Client: The target is a Pop8-like domain-containing protein (ribonucleases P/MRP subunit) from Caridea: MKELECRNWYMRVVMEYDQKILPCSMTASLVKFFMKSAITTLFGEISSAFPLDILKFDEESKEVIIRVPKDNYAKVRAALTLCSATMLEGAIIPIIYTVEQASSCLISLDGPQKQLA
The starting nanobody, numbered sequentially like the target, is: QVQLQESGGGLVQAGGSLRLSCAASGTISSIDSMGWYRQAPGKQREWVAGILADGLTIYADFVKGRFTISRDNAKNTVFLQMNSLKPEDTAVYYCNRIGPYGLYPSGPWGKGTQVTVSS

In silico complex, binder last:
Amino acid sequence: MKELECRNWYMRVVMEYDQKILPCSMTASLVKFFMKSAITTLFGEISSAFPLDILKFDEESKEVIIRVPKDNYAKVRAALTLCSATMLEGAIIPIIYTVEQASSCLISLDGPQKQLA
Amino acid sequence: QVQLQESGGGLVQAGGSLRLSCAASGTISSIDSMGWYRQAPGKQREWVAGILADGLTIYADFVKGRFTISRDNAKNTVFLQMNSLKPEDTAVYYCNRIGPYGLYPSGPWGKGTQVTVSS
């Protein structure tokens, strides 16, 4: 009796970082790496081995829409909320995430957006 | 300066329950993200559970639904309800603010409260 509901959570996240201290442009791939790093820092690699998909990244507004499994939402939200920096190539990069919205059934509004950077 | 006082520990048989309290006083100006930690003899202190300022709760994998963290904002107090206790839960339990660089603050730590679970 389990085929009736959404299996994912969708989150709109705004990032704060200084582009000048990054060794390269922020891309969707780098955003995913940073978010996975924040989760790994809090919970370890085994507990963070779940999919995290970047559905949209707007470099100008620094807004990201992500999709994660429903069961991992609390871990992701906690990691993003508590994060103040990440490690890249031996350097500490200050980065702050603000979760603006979260929804368990985003599909009812727009459906998944495939606008990766 | 923030002062943290843990209480509610004791001796309990396996399968039993305890409720720990963490009272915060001093210069803590707002409700911070708070966590429970434990340290068994000969082991490093490990994170058990957390509650963020907005009420989101998070748990270490070993908790497996047996513990519940909660907060009374009016009393500046955080609780840990521990059910289905096992001998491996025996440890001194501490509360503290959750740090933004990992779950573990550098300090200061209170004296903690001893939880002993007999088989």
Where do they meet?

Consultant: At a largely hydrophobic patch on the target's helices, including Leu42, Phe43, Ala74, Ala78 and Leu82, with positively charged Lys75 and Arg77 alongside and a loop carrying Ser84. The nanobody engages it through CDR2, CDR3 and framework residues Trp47 and Asp61. Every structure and binding effect here is computed, not measured.

Client: With that design as the template, what does the mutant Leu52Met + Ile98Leu do?

Consultant: Predicted binding is weaker. The binder's Leu52 in CDR2 rests against target Ala78, Thr81 and Leu82, and its Ile98 in CDR3 also meets Leu82. Both swaps stay hydrophobic, so shape may matter, but the mutant's placement is too uncertain to tell.

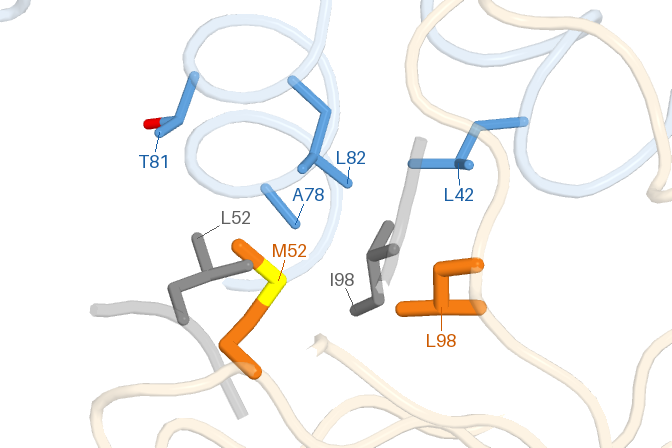
Leu52Met + Ile98Leu near target Ala78, Thr81 and Leu82, with old side chains gray, new ones orange and target residues blue. These views use one predicted model apiece and draw its polar contacts as dashes; the text follows the consensus of the predictions, so the two can differ.

Client: What about Asp54Glu + Leu56Glu + Gly102Ser + Leu103Arg?

Consultant: Predicted affinity is lower, with no reliable pose. In the template, Leu56 covers target Ala74, Arg77 and Ala78, and Leu103 meets target Leu42. Putting charges on these largely nonpolar contacts is plausibly costly.

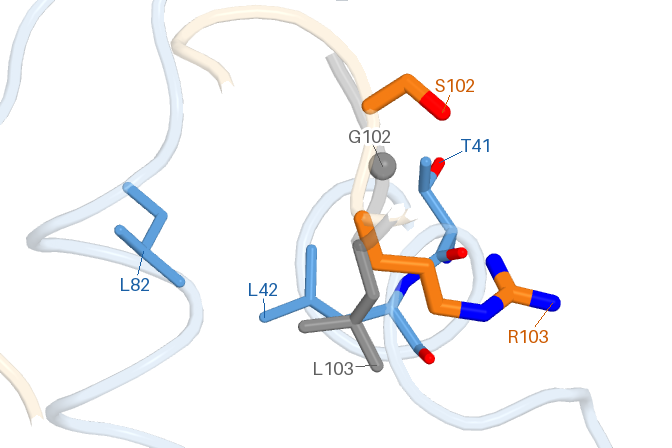
Leu103Arg + Gly102Ser near target Thr41 and Leu42, with the mutant overlaid on the template's pose.

Client: And Asp54Asn + Leu103Val?

Consultant: This mutant is less likely to bind, by the model, and its position is unresolved. Neutral Asn cannot keep Asp54's salt bridge to target Arg77, and the shorter Val may not reach target Leu42.

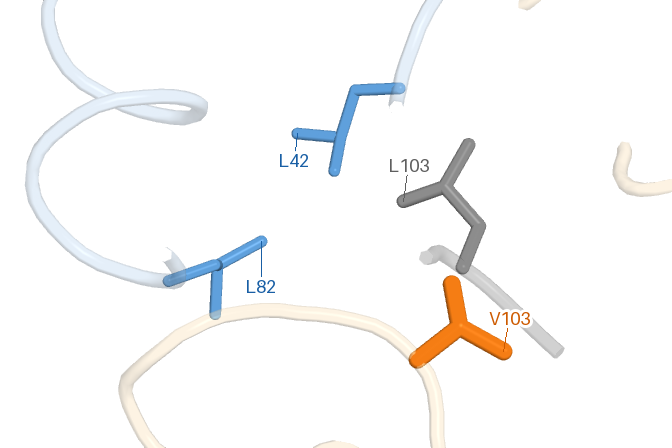
Leu103Val near target Leu42 and Leu82, superimposed on the template's pose.

Client: How does Leu56Phe + Tyr101Asn fare?

Consultant: Predicted binding is stronger, and this becomes the template. Phe56 keeps target Ala74 and Arg77 and trades Ala78 for Tyr73, a suitable neighbour for an aromatic ring. Asn101 grazes target Thr41, where Tyr had no steady partner. Either swap could supply the gain, which comes despite binder Asp61 losing its hydrogen bond to target Ser47.

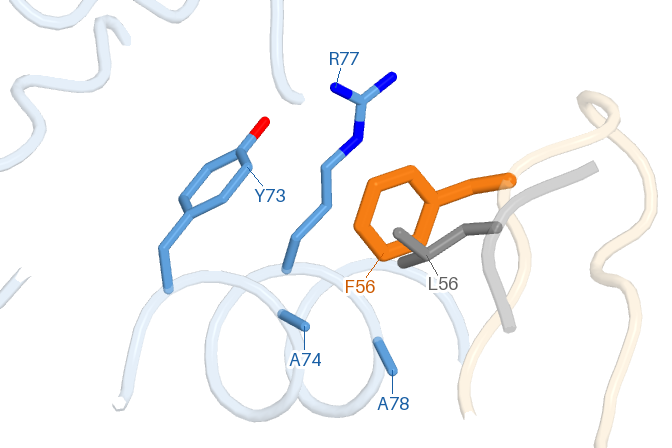
Leu56Phe beside target Tyr73, Ala74, Arg77 and Ala78.

Client: What happens with Leu52Ala + Ile58Trp + Pro100Leu + Leu103Lys?

Consultant: Predicted affinity is far lower, and no dependable pose emerges. Ala removes most of Leu52's packing surface, Trp may crowd Ile58's place against target Phe43, Ala74 and Ala78, and Lys brings charge toward target Leu42 and Phe43.

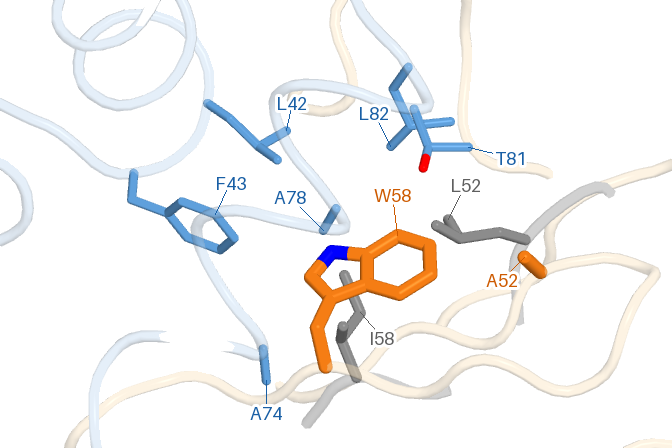
Ile58Trp + Leu52Ala near target Phe43, Ala78 and Leu82.

Client: And Ser33His + Thr57Pro + Leu103Phe + Ser106Asp?

Consultant: By the model, it is more likely to bind, so all four swaps enter the template. In CDR1, His33 packs against target Leu82, which Ser only brushed. Phe103 offers a broader face to Leu's partners, target Leu42 and Phe43. Pro57 and Asp106 make no lasting contact, and Leu52 loses target Ala78. Better hydrophobic coverage is a plausible explanation.

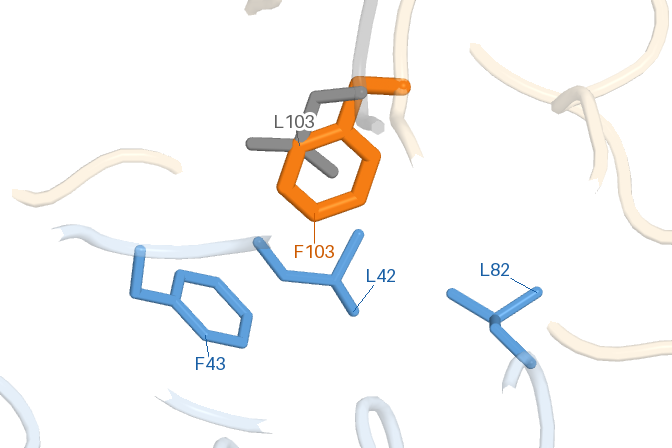
Leu103Phe beside target Leu42, Phe43 and Leu82.

Client: What of Asp54Asn + Phe56Tyr + Ile58Tyr + Gly102Gln?

Consultant: Predicted binding is much weaker, without a trustworthy pose. The charge that pairs with target Arg77 goes again, and both tyrosines bring hydroxyls to packing sites, where they may find no hydrogen-bond partner.

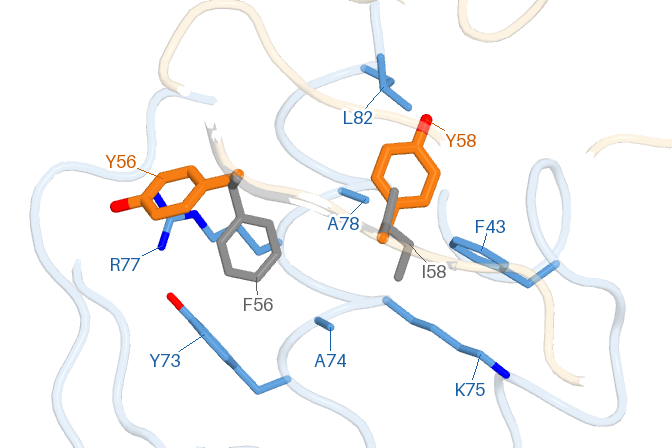
Ile58Tyr + Phe56Tyr near target Phe43, Tyr73 and Ala78, overlaid on the template's pose.

Client: How about Ile31Ser + Ile58Leu?

Consultant: The mutant is far less likely to bind, and the model cannot place it firmly. Binder Ile31 has no steady contact, whereas Ile58 touches target Phe43, Ala74, Lys75 and Ala78, making it the likelier source.

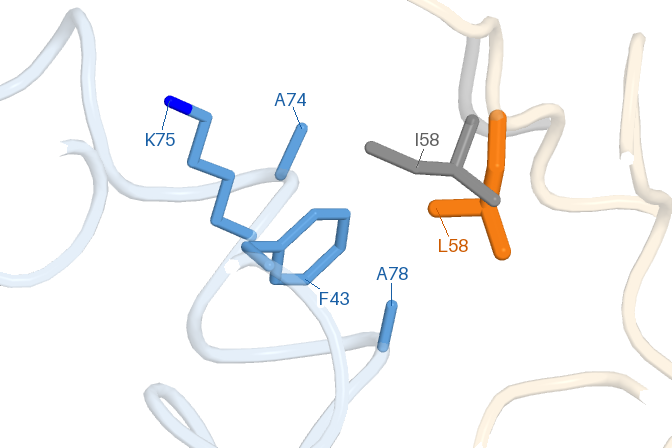
Ile58Leu near target Phe43, Ala74, Lys75 and Ala78.

Client: And Ala53Ser + Ile58Leu?

Consultant: Again predicted affinity is much lower and the pose uncertain. Binder Ala53 has no regular target partner either, so suspicion grows around the shared Ile58Leu.

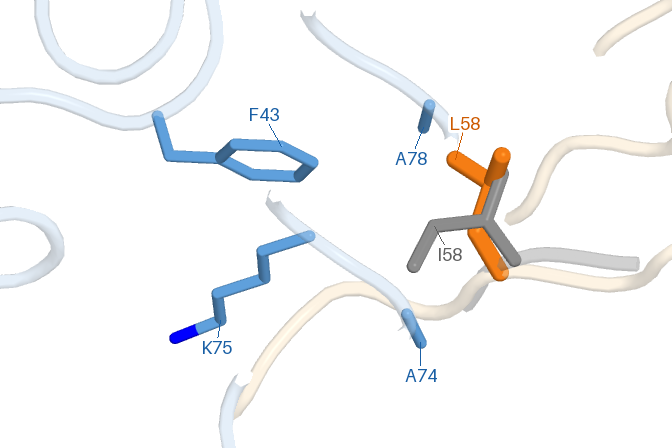
Ile58Leu with target Phe43, Ala74, Lys75 and Ala78.

Client: What does Ile58Leu + Ile98Leu give?

Consultant: Far weaker predicted binding. Leu58 retains only target Ala78. Leu98 still meets target Leu82, but binder Leu52 loses it. Leu matches Ile in size but branches farther from the backbone, which apparently fits poorly at 58, though that swap never appears alone.

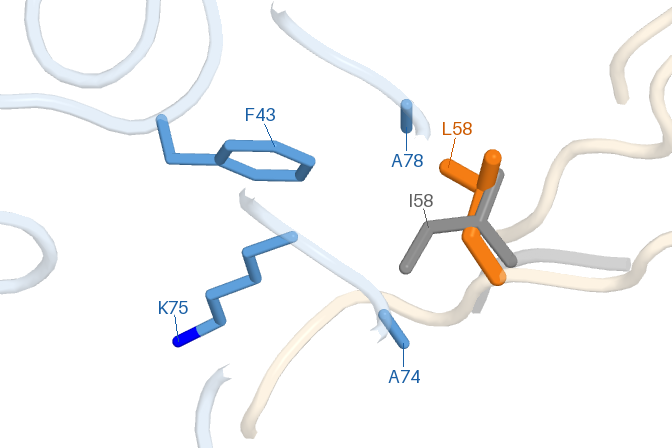
Ile58Leu amid target Phe43, Ala74, Lys75 and Ala78.

Client: What about His33Asn + Asn101Tyr + Gly102Thr + Phe103Leu?

Consultant: Predicted affinity is markedly lower. Asn33 and Leu103 keep their predecessors' partners with smaller side chains, and Tyr101 lies against target Ala85, where Asn skimmed Ser84. The unchanged binder Ile58 loses target Phe43 and Lys75, suggesting that the whole fit shifts.

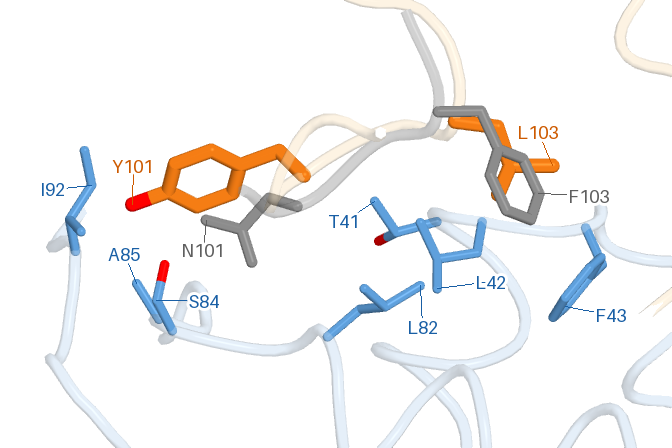
Phe103Leu + Asn101Tyr near target Leu42, Phe43, Ser84 and Ala85.

Client: And Ile58Phe + Gly102His?

Consultant: Predicted binding is stronger, making this the template. Phe58 keeps target Phe43 and Ala78, gives up Ala74 and Lys75, and reaches Leu82. His102, like Gly, only brushes target Leu42, while binder Asn101 gains a backbone-to-backbone hydrogen bond with Leu82. A flat nonpolar ring may span this patch well, though His102 could contribute by reshaping CDR3.

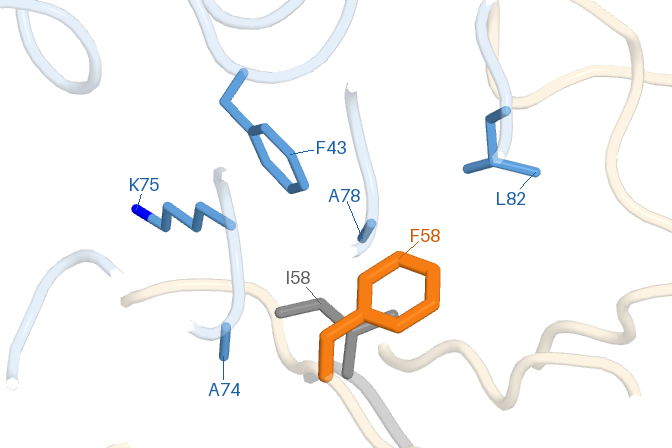
Ile58Phe beside target Phe43, Ala78 and Leu82.

Client: How does Leu52Tyr + Phe56Glu do?

Consultant: It is much less likely to bind, by the model, which finds no convincing pose. Tyr may be too bulky for Leu52's place at target Ala78, Thr81 and Leu82. Glu56 could attract target Arg77, but sacrifices the ring that packs against Tyr73 and Ala74.

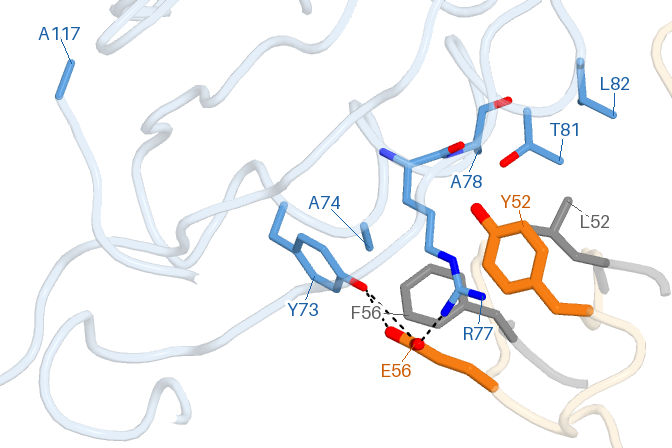
Leu52Tyr + Phe56Glu near target Tyr73, Arg77, Ala78 and Leu82.

Client: And Pro57Leu + Phe58Val + Pro100Asn + Phe103Leu?

Consultant: Predicted affinity is far lower. Val58 touches target Ala74 and Ala78 but misses Phe43 and Leu82. Leu57 loses a faint contact with Ala74, Asn100 settles against target Ser84, and Leu103 keeps its partners. Shrinking both rings probably leaves the hydrophobic patch less covered.

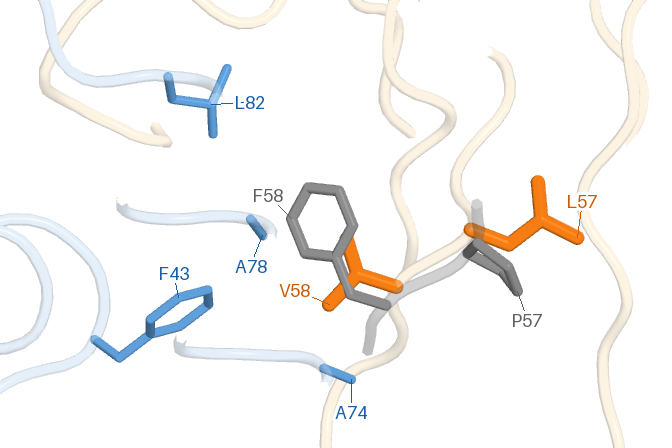
Phe58Val + Pro57Leu near target Phe43, Ala74, Ala78 and Leu82.

Client: What happens with Ile98Arg + Asn101Tyr?

Consultant: Predicted binding is much weaker. Charged Arg98 only skims target Leu42 and Leu82, where Ile packed against Leu82. The template's Asn101 hydrogen-bonds to target Leu82, Ser84 and Ala85, while Tyr holds only Ser84. Binder Phe103 also loses target Phe43. These losses seemingly outweigh Asp61's restored bond to target Ser47.

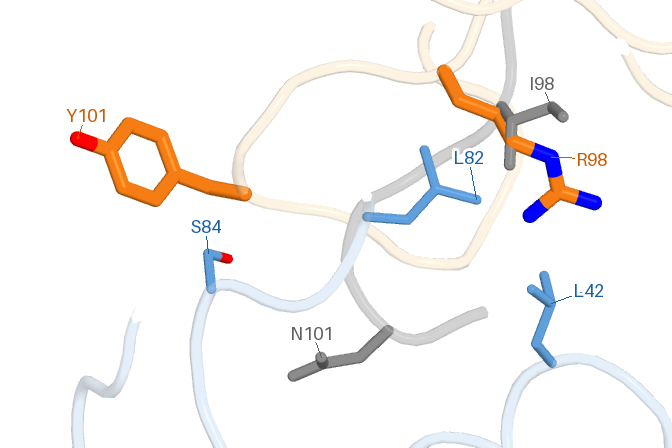
Asn101Tyr + Ile98Arg near target Leu42, Leu82 and Ser84, with the template overlaid on the mutant's pose.

Client: And Leu52Thr + Phe58Ile?

Consultant: The model makes it far less likely to bind and leaves its placement unclear. Both swaps shrink side chains that meet target Ala78 and Leu82. Ile58 served in earlier templates, so the small, polar Thr52 may account for much of the loss.

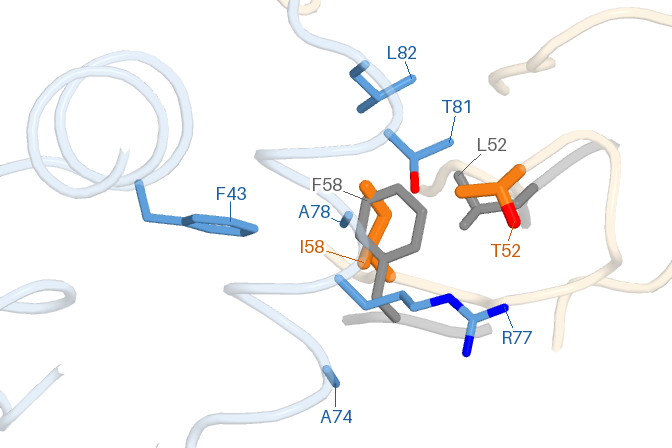
Phe58Ile + Leu52Thr near target Phe43, Ala78, Thr81 and Leu82.

Client: Which design comes out best?

Consultant: The one carrying Ser33His + Leu56Phe + Thr57Pro + Ile58Phe + Tyr101Asn + Gly102His + Leu103Phe + Ser106Asp. Its predicted binding is far stronger than the starting design's, with a confidently modelled interface.

Its sequence is: QVQLQESGGGLVQAGGSLRLSCAASGTISSIDHMGWYRQAPGKQREWVAGILADGFPFYADFVKGRFTISRDNAKNTVFLQMNSLKPEDTAVYYCNRIGPNHFYPDGPWGKGTQVTVSS

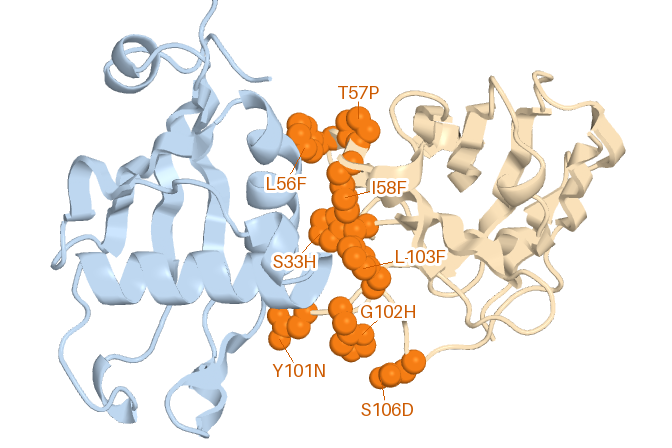
The final complex, with the target pale blue, the binder pale orange and side chains that differ from the start as orange spheres.

Client: So what does this target want from a binder?

Consultant: The predictions favor well-fitted hydrophobic cover with polar anchors around it. Binder Leu52, Phe58, Ile98 and His33 converge on target Leu82. Binder Trp47, Phe58 and Phe103 cover target Phe43, with Phe103 also on Leu42, and binder Phe56 lies against target Tyr73, Ala74 and Arg77. For anchors, binder Asp54 and Asp61 form salt bridges with target Arg77 and Lys75, respectively, while the small amide Asn101 hydrogen-bonds along the target's Leu82 to Ala85 stretch.

They disfavor charges at binder positions 56, 98 and 103, replacing Leu52 or Asp54, returning to Tyr101, and Leu, Val, Tyr or Trp at 58. Since the swaps always come in groups, these preferences are inferences, and actual binding remains unknown.